The target was a VOC domain-containing protein from a Chloroflexota bacterium.

Target sequence: MWLAAYRIGAASRRAVRGGGMLATGRPESRRWTVPKFQYFSVAVRDLEAGIKRYEAMFGLKQTGEIFEQRWGFRGVMMGTDEGHMLELVSPGESESALKRFMDMRSGEVYPDGEGLYLVGMEVEDIGEAVQRAQDAGATVTLEEESPNSAWVHPLSNGNVFVELNQMSDDEEGDD

Starting minibinder sequence: DPEIERLYERARELAGRVVEEGSKVSPKRVFEVMMMFLGASDAYRNLSDAPEKKAKLKSDLREIIAEAEEILAKAQ

Backbone model:
């Protein structure tokens, strides 16, 4: 989805394994930090109409070009002069995971299957963030193409996808 | 409806295993199962008594189960 818009080399994959804290306290390498909000992702049937709606209601604007994903949907980032605040995504004409999701959720609560479904969070250290989520019972998916990102499976988080990003300006290709 | 609850719990279990085990085989298919289950889970939580909505949910849950089983079989 929007993870597919990140072009990161697939040379390595970060493995995450379980770890425990002893009952007597925290290791000194651990700090109590909170994630920083990045954006929401909102599914809409008609991308152009969605853009106009968010412009009219909230004064948001496109902060980039409309993109197309190989997984069968289109999207655009919306935000302000200071950066993007949300992603709108819309299914294309053909079958896609997004279309099937929207069709399956469709009903009185989600007319046309539209609505928010994913939240992106920035974390200081992806390995620690993944470990913390797994210790709390989350199922987390790692992608070899996105070594600084992870997905928290929605069934372990109240039907909301959570994407954890260790986004940084740092170069990750040290070796 | 007992059948829906049984299908939902089965689909939930298999979707979780697909996320853990299936990405080595097909990241795209894993993503599709995750998205399908999220949609069906929303429908399950908001299920009405309308017979056509129940039938649709059963059909959707069976599709998720079949897709997940195929992915897990290939991941072996």
């Amino acid at each position: 989805m929007w993870l597919a818009a990140y072009r990161i080399g697939a040379a390595s994959r970060r493995a995450v394994r379980g770890g425990g804290m002893l009952a007597t306290g925290r290791p000194e390498s651990r700090r109590w930090t909170v994630p920083k909000f990045q954006y929401f992702s909102v599914a809409v049937r008609d991308l152009e109409a969605g853009i106009k709606r968010y412009e009219a209601m909230f004064g948001l604007k496109q902060t980039g070009e409309i993109f197309e994903q190989r997984w069968g949907f289109r999207g655009v980032m919306m935000g302000t002069d200071e950066g993007h605040m949300l992603e709108l995504v819309s299914p294309g004409e053909s079958e896609s995971a997004l279309k099937r999701f929207m069709d399956m959720r469709s009903g009185e609560v989600y007319p046309d299957g539209e609505g928010l479904y994913l939240v992106g969070m920035e974390v200081e250290d992806i390995g620690e963030a993944v470990q913390r989520a797994q210790d709390a019972g989350a199922t987390v998916t790692l992608e070899e193409e996105s070594p600084n990102s992870a997905w928290v499976h929605p069934l372990s988080n109240g039907n909301v996808f959570v994407e954890l990003n260790q986004m940084s300006d740092d170069e990750e290709g040290d070796d | 409806d007992p059948e829906i609850e049984r299908l939902y719990e089965r689909a939930r279990e298999l979707a979780g295993r697909v996320v853990e085990e299936g990405s080595k085989v097909s990241p795209k298919r894993v993503f599709e199962v995750m998205m399908m289950f999220l949609g069906a889970s929303d429908a399950y939580r908001n299920l009405s008594d309308a017979p056509e909505k129940k039938a649709k949910l059963k059909s959707d849950l069976r599709e998720i189960i079949a897709e997940a089983e195929e992915i897990l079989a290939k991941a072996q």

All structures described here were computed models of the binder with its target, and the binding outcomes were predicted from them rather than measured.

The first trial introduced Leu38His into the second helix of the binder, where the leucine lay against target residues Phe101, Pro154, Asn159 and Phe161. Predicted affinity rose, and the variant became the current lead. The histidine stayed against Phe101, Pro154 and Asn159 but not Phe161, while binder Met35 lost contact with target Leu98 and binder Ser41 lost its hydrogen bond to Asn159. A polar ring may have suited a site lined by both aromatic and amide groups, although the contact changes, all losses, did not account for the gain.

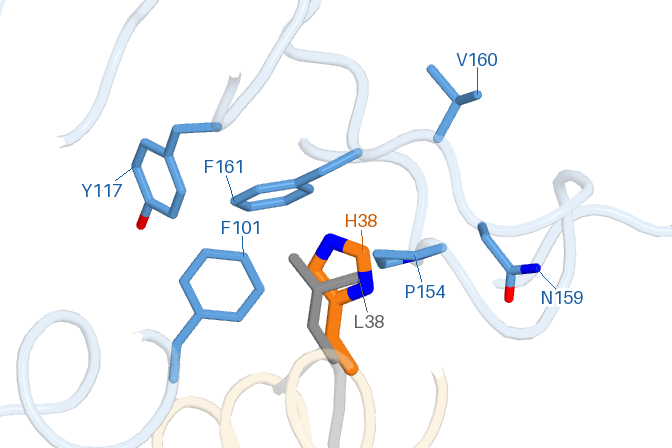
Leu38His near target Phe101, Pro154, Asn159 and Phe161, with the old side chain in gray, the new one in orange and target residues in blue. These views use one predicted model apiece and draw its polar contacts as dashes; the text counts only contacts that most of the models share.

The second trial tested Gly39Val at the adjacent binder position, where the glycine only grazed target Phe101, Met104 and Arg105. The predicted effect was strongly negative. No reliable binding pose was obtained, so new contacts could not be assigned. The absence of a side chain had probably allowed the two proteins to approach closely here, leaving no room for a branched valine.

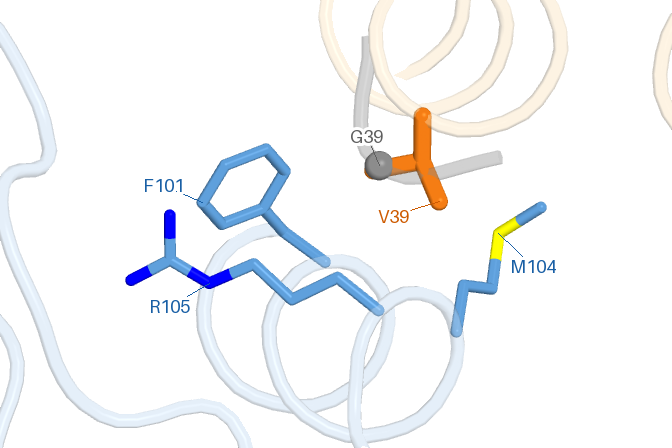
Gly39Val, shown with target Phe101, Met104 and Arg105.

In the third trial, Met35Phe replaced a binder methionine that rested on a largely hydrophobic target patch formed by Ala97, Phe101, Tyr117 and Phe161. Predicted affinity fell. The phenylalanine touched the same residues, and contacts were even added between binder Met34 and target Leu155 and between binder His38 and target Phe161. The contacts thus offered no clear explanation, but a bulky, rigid ring may have fitted the patch less well than an aliphatic chain.

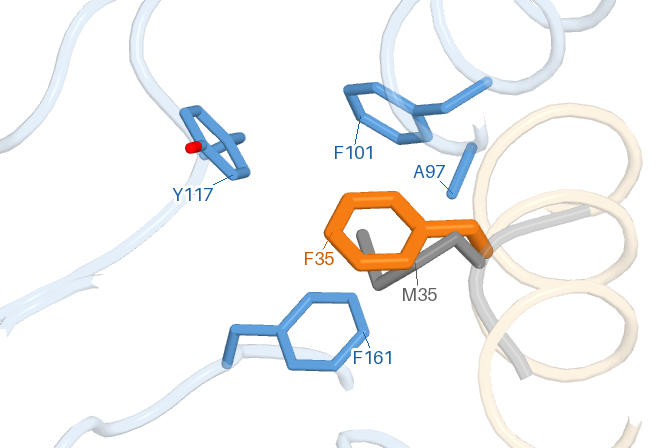
Position 35 of the binder in Met35Phe, beside target Ala97, Phe101, Tyr117 and Phe161.

The fourth trial reversed a charge in the binder's third helix with Lys53Glu. The lysine had made only marginal contact with Gly107 and Glu108 in a target loop. The predicted effect was positive, and this variant took over as the current lead. The glutamate lay against Glu108 and formed a hydrogen bond to its backbone, but also brought two negative charges close together. With these opposing features, the contacts left the source of the gain uncertain.

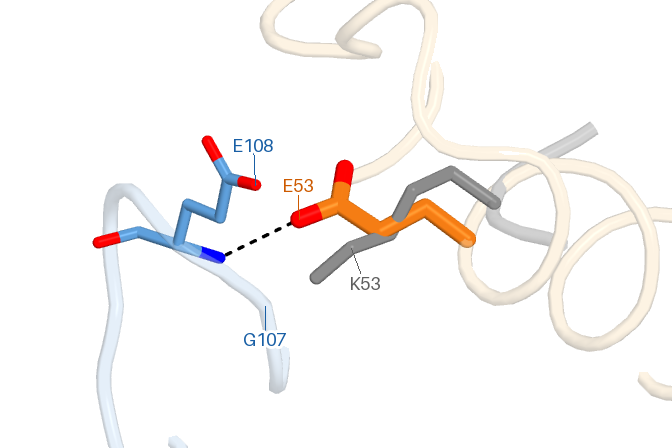
Lys53Glu alongside target Gly107 and Glu108.

Val19Thr and Glu63Tyr were combined in the fifth trial. Val19, in the binder's first helix, lightly touched target Thr139 and His153, whereas Glu63, in the third, formed a salt bridge with target Arg100 and lay against Met104. Predicted affinity fell sharply, and the model could not place the binder with confidence. A neutral tyrosine could not have preserved the salt bridge, and threonine made position 19 more polar, but the loss could not be assigned to either substitution.

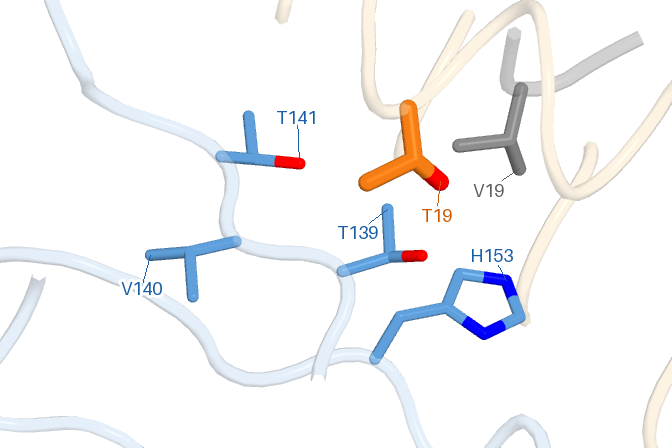
Val19Thr, shown with target Thr139, Val140, Thr141 and His153.

The sixth trial examined Arg45Glu in the second helix. In the current lead, this binder arginine touched target Asn159 and was hydrogen-bonded to it. Predicted affinity was essentially unchanged, and the substitution was not retained. The glutamate made no persistent contact with the target, which suggested that the arginine's hydrogen bond had contributed little.

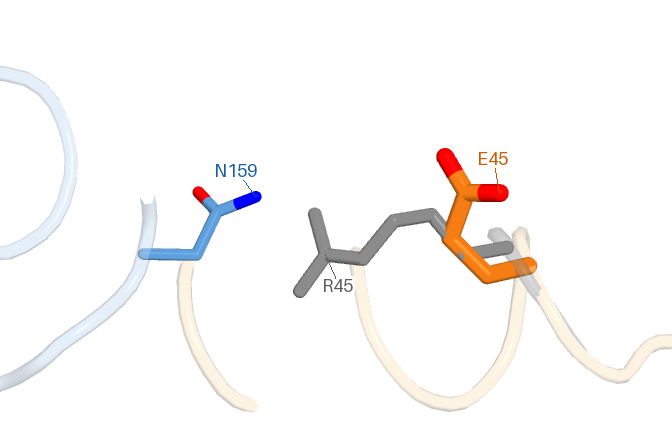
Arg45Glu next to target Asn159.

The seventh trial returned with Met35Leu to the binder methionine seated on target Ala97, Phe101, Tyr117 and Phe161. The predicted effect was neutral, so the methionine stayed. Leucine kept these contacts except that with Phe101, and binder Phe31 no longer reached target Ala97. Taken with the phenylalanine variant, this suggested that the site accepted aliphatic side chains of moderate size more readily than an aromatic ring.

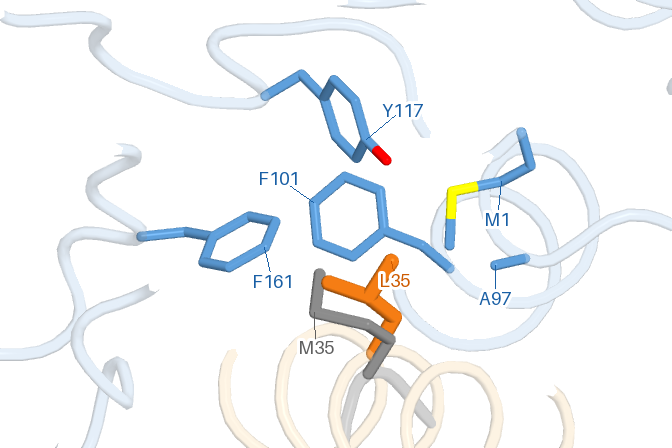
Met35Leu among target Ala97, Phe101, Tyr117 and Phe161.

Lys28Glu, in the eighth trial, altered a residue near the start of the binder's second helix that leaned on target Trp2. Predicted affinity held steady, leaving the current lead in place. The glutamate touched both Trp2 and Trp71, and elsewhere binder His38 contacted target Asn159 and binder Glu67 formed a salt bridge with target Arg100. The sign of the charge at position 28 appeared to matter little, perhaps because either side chain could lay its methylene groups against a tryptophan ring.

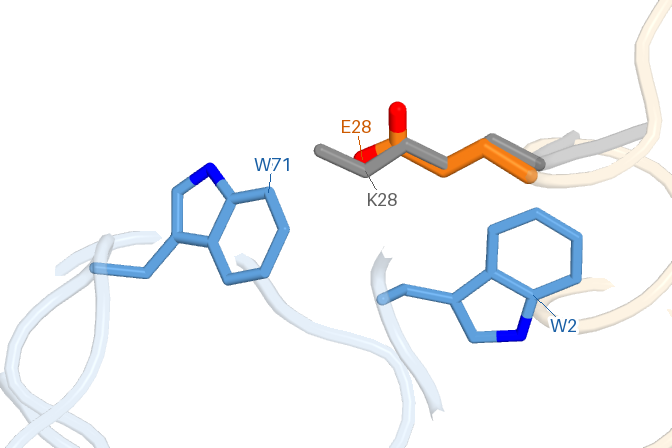
Lys28Glu with target Trp2 and Trp71.

The ninth trial paired Glu32Gln with Glu53Met. Binder Glu32 rested on target Ala97, while binder Glu53 lay against target Glu108 and was hydrogen-bonded to its backbone. Together the substitutions had no appreciable predicted effect, and neither was kept. Gln32 contacted Arg100 instead of Ala97, Met53 merely brushed Ser106 and Gly107, and binder Val19 settled against target His153. Unless the substitutions offset each other, the backbone hydrogen bond was dispensable, and the earlier gain at position 53 may have owed more to removing lysine than to adding glutamate.

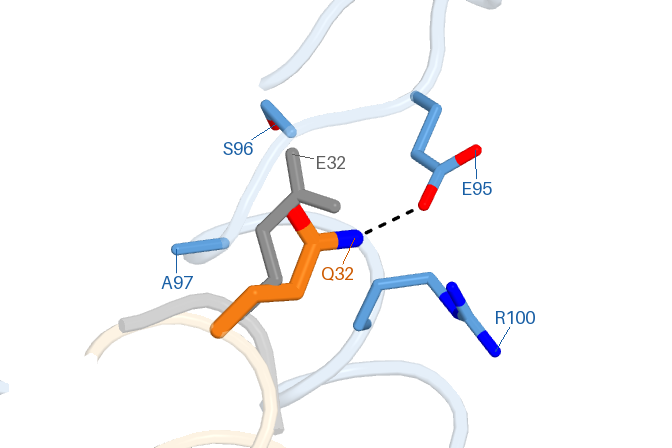
Glu32Gln near target Glu95, Ser96, Ala97 and Arg100.

In the tenth trial, Met34Leu was made in the binder's second helix, where the methionine lay across target His153 and Phe161. Predicted affinity neither rose nor fell appreciably, and the current lead was retained. Leucine touched His153 but no longer Phe161. Its similar size and hydrophobicity probably made it an adequate replacement despite its shorter reach.

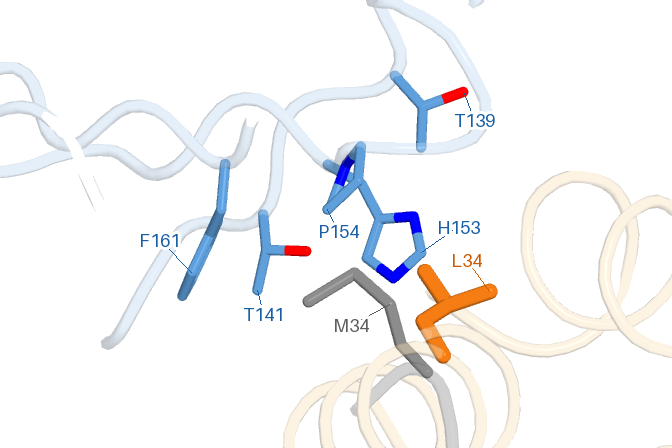
Met34Leu, shown with target Thr141, His153, Pro154 and Phe161.

The eleventh trial shortened the binder glutamate that touched target Ala97, through Glu32Asp. The predicted effect was negligible, and the substitution was not carried forward. Aspartate scarcely reached Ala97. As with the variant containing Gln32, the result implied that this contact added little.

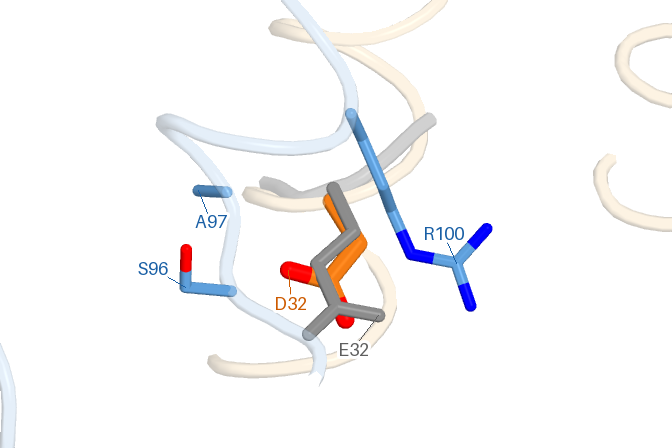
Glu32Asp beside target Ser96, Ala97 and Arg100.

Two binder methionines were replaced in the twelfth trial, by Met34Glu and Met36Gly. Met34 had covered target His153 and Phe161, and Met36 had lain against target Arg100 and Met104. A steep fall in predicted affinity followed, and no dependable pose emerged. Glutamate would have put a charge against a largely nonpolar surface, while glycine would have removed a packing side chain and could have destabilized the helix. Either or both may have been responsible.

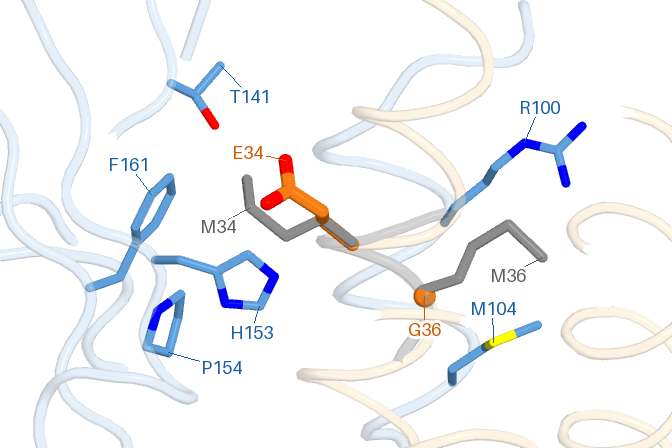
The Met34Glu and Met36Gly variant laid onto the earlier design's pose, with target Arg100, Met104, His153 and Phe161.

The thirteenth trial introduced Ile64Trp into the binder's third helix, where the isoleucine sat against target Met104. Predicted affinity dropped markedly. Although much larger, the tryptophan hardly touched Met104, and binder Phe31 lost contact with target Ala97. New contacts from binder His38 to target Asn159 and Phe161, and a salt bridge from binder Glu67 to target Arg100, did not compensate. The indole ring was probably too large to occupy the isoleucine's place and may have disturbed the packing of the binder's helices.

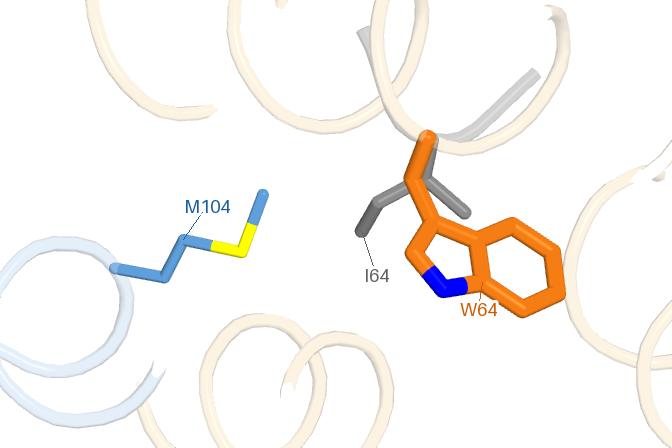
Ile64Trp next to target Met104.

Met36Tyr was tested in the fourteenth trial, replacing the binder methionine that met Arg100 and Met104 on a target helix. The predicted effect was large and negative. Tyrosine kept both contacts and added Ala97, and binder His38 reached target Phe161. However, binder Phe31 lost its contact with Ala97, and binder Glu53 lost its hydrogen bond to the backbone of target Glu108. The rigid ring may have shifted the binder at a site better filled by a flexible methionine, a reading also compatible with the earlier variant containing Gly36.

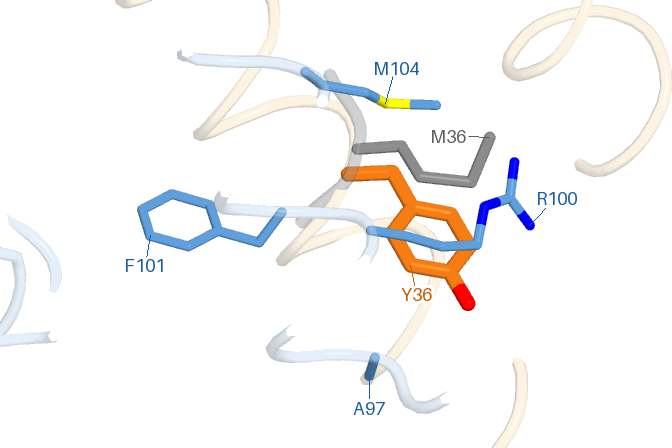
Met36Tyr, shown with target Ala97, Arg100, Phe101 and Met104.

The fifteenth trial combined Val19Ala and Pro27Leu. Binder Val19 made only slight contact with target Thr139 and His153, and Pro27, early in the binder's second helix, had no consistent partner on the target. Predicted affinity rose, making this variant the current lead. Ala19 lay against His153 and formed a hydrogen bond through its backbone to target Thr141, while Leu27 rested on target Trp71 and Trp151. Binder Phe31 also engaged both tryptophans, and binder Arg12 gained a hydrogen bond to the backbone of target Leu155. The smaller alanine may have let the first helix approach more closely, and the leucine may have extended the hydrophobic interface, but their separate contributions were not established.

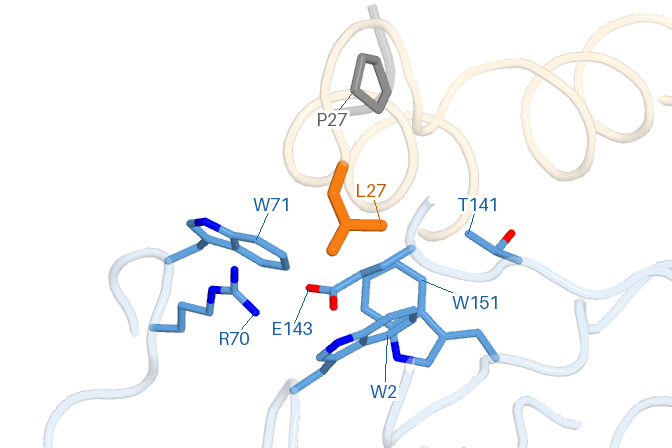
Pro27Leu near target Trp2, Trp71, Thr141 and Trp151.

This variant was the best design overall. It carried Val19Ala, Pro27Leu, Leu38His and Lys53Glu, its interface was modeled with confidence, and its predicted affinity was far higher than that of the starting design.

Final minibinder sequence: DPEIERLYERARELAGRVAEEGSKVSLKRVFEVMMMFHGASDAYRNLSDAPEEKAKLKSDLREIIAEAEEILAKAQ

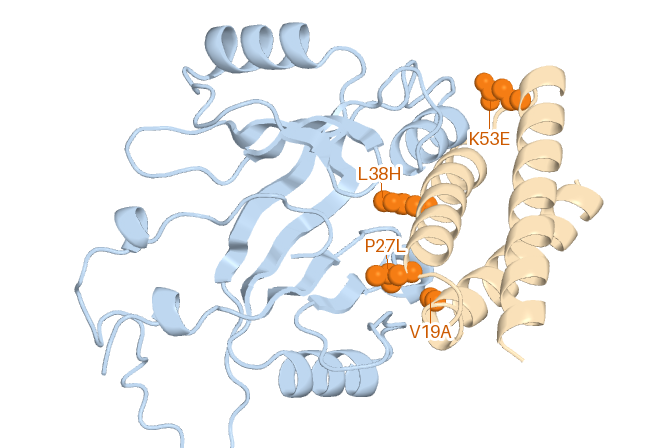
The final complex, with the target in pale blue, the binder in pale orange and side chains that differ from the starting design as orange spheres.

Overall, the predictions favored a binder whose second helix laid well-fitting hydrophobic side chains across the target's aromatic residues. Binder Leu27 and Phe31 covered target Trp71 and Trp151, although Phe31 was never varied and Leu27 was tested only together with the small Ala19. Methionine or leucine suited position 34, against target His153, and position 35, against target Tyr117 and Phe161. Histidine was preferred to leucine at position 38, where in the final model it touched target Phe101, Tyr117 and Pro154 and was hydrogen-bonded to the backbone of Asn159. Around target Met104, the predictions favored keeping glycine at binder position 39, methionine at 36 and isoleucine at 64.

Among the polar positions, glutamate was favored over lysine at 53, whereas 28, 32 and 45 tolerated the substitutions tried. Binder Asp42 and Glu63 formed salt bridges with target Arg105 and Arg100, respectively, but neither was tested in isolation. The predictions argued against a branched side chain at 39, against the aromatic residues tried at 35, 36 and 64, and against the pairs Val19Thr with Glu63Tyr and Met34Glu with Met36Gly. They appeared to reward a close fit more than added bulk or additional contacts.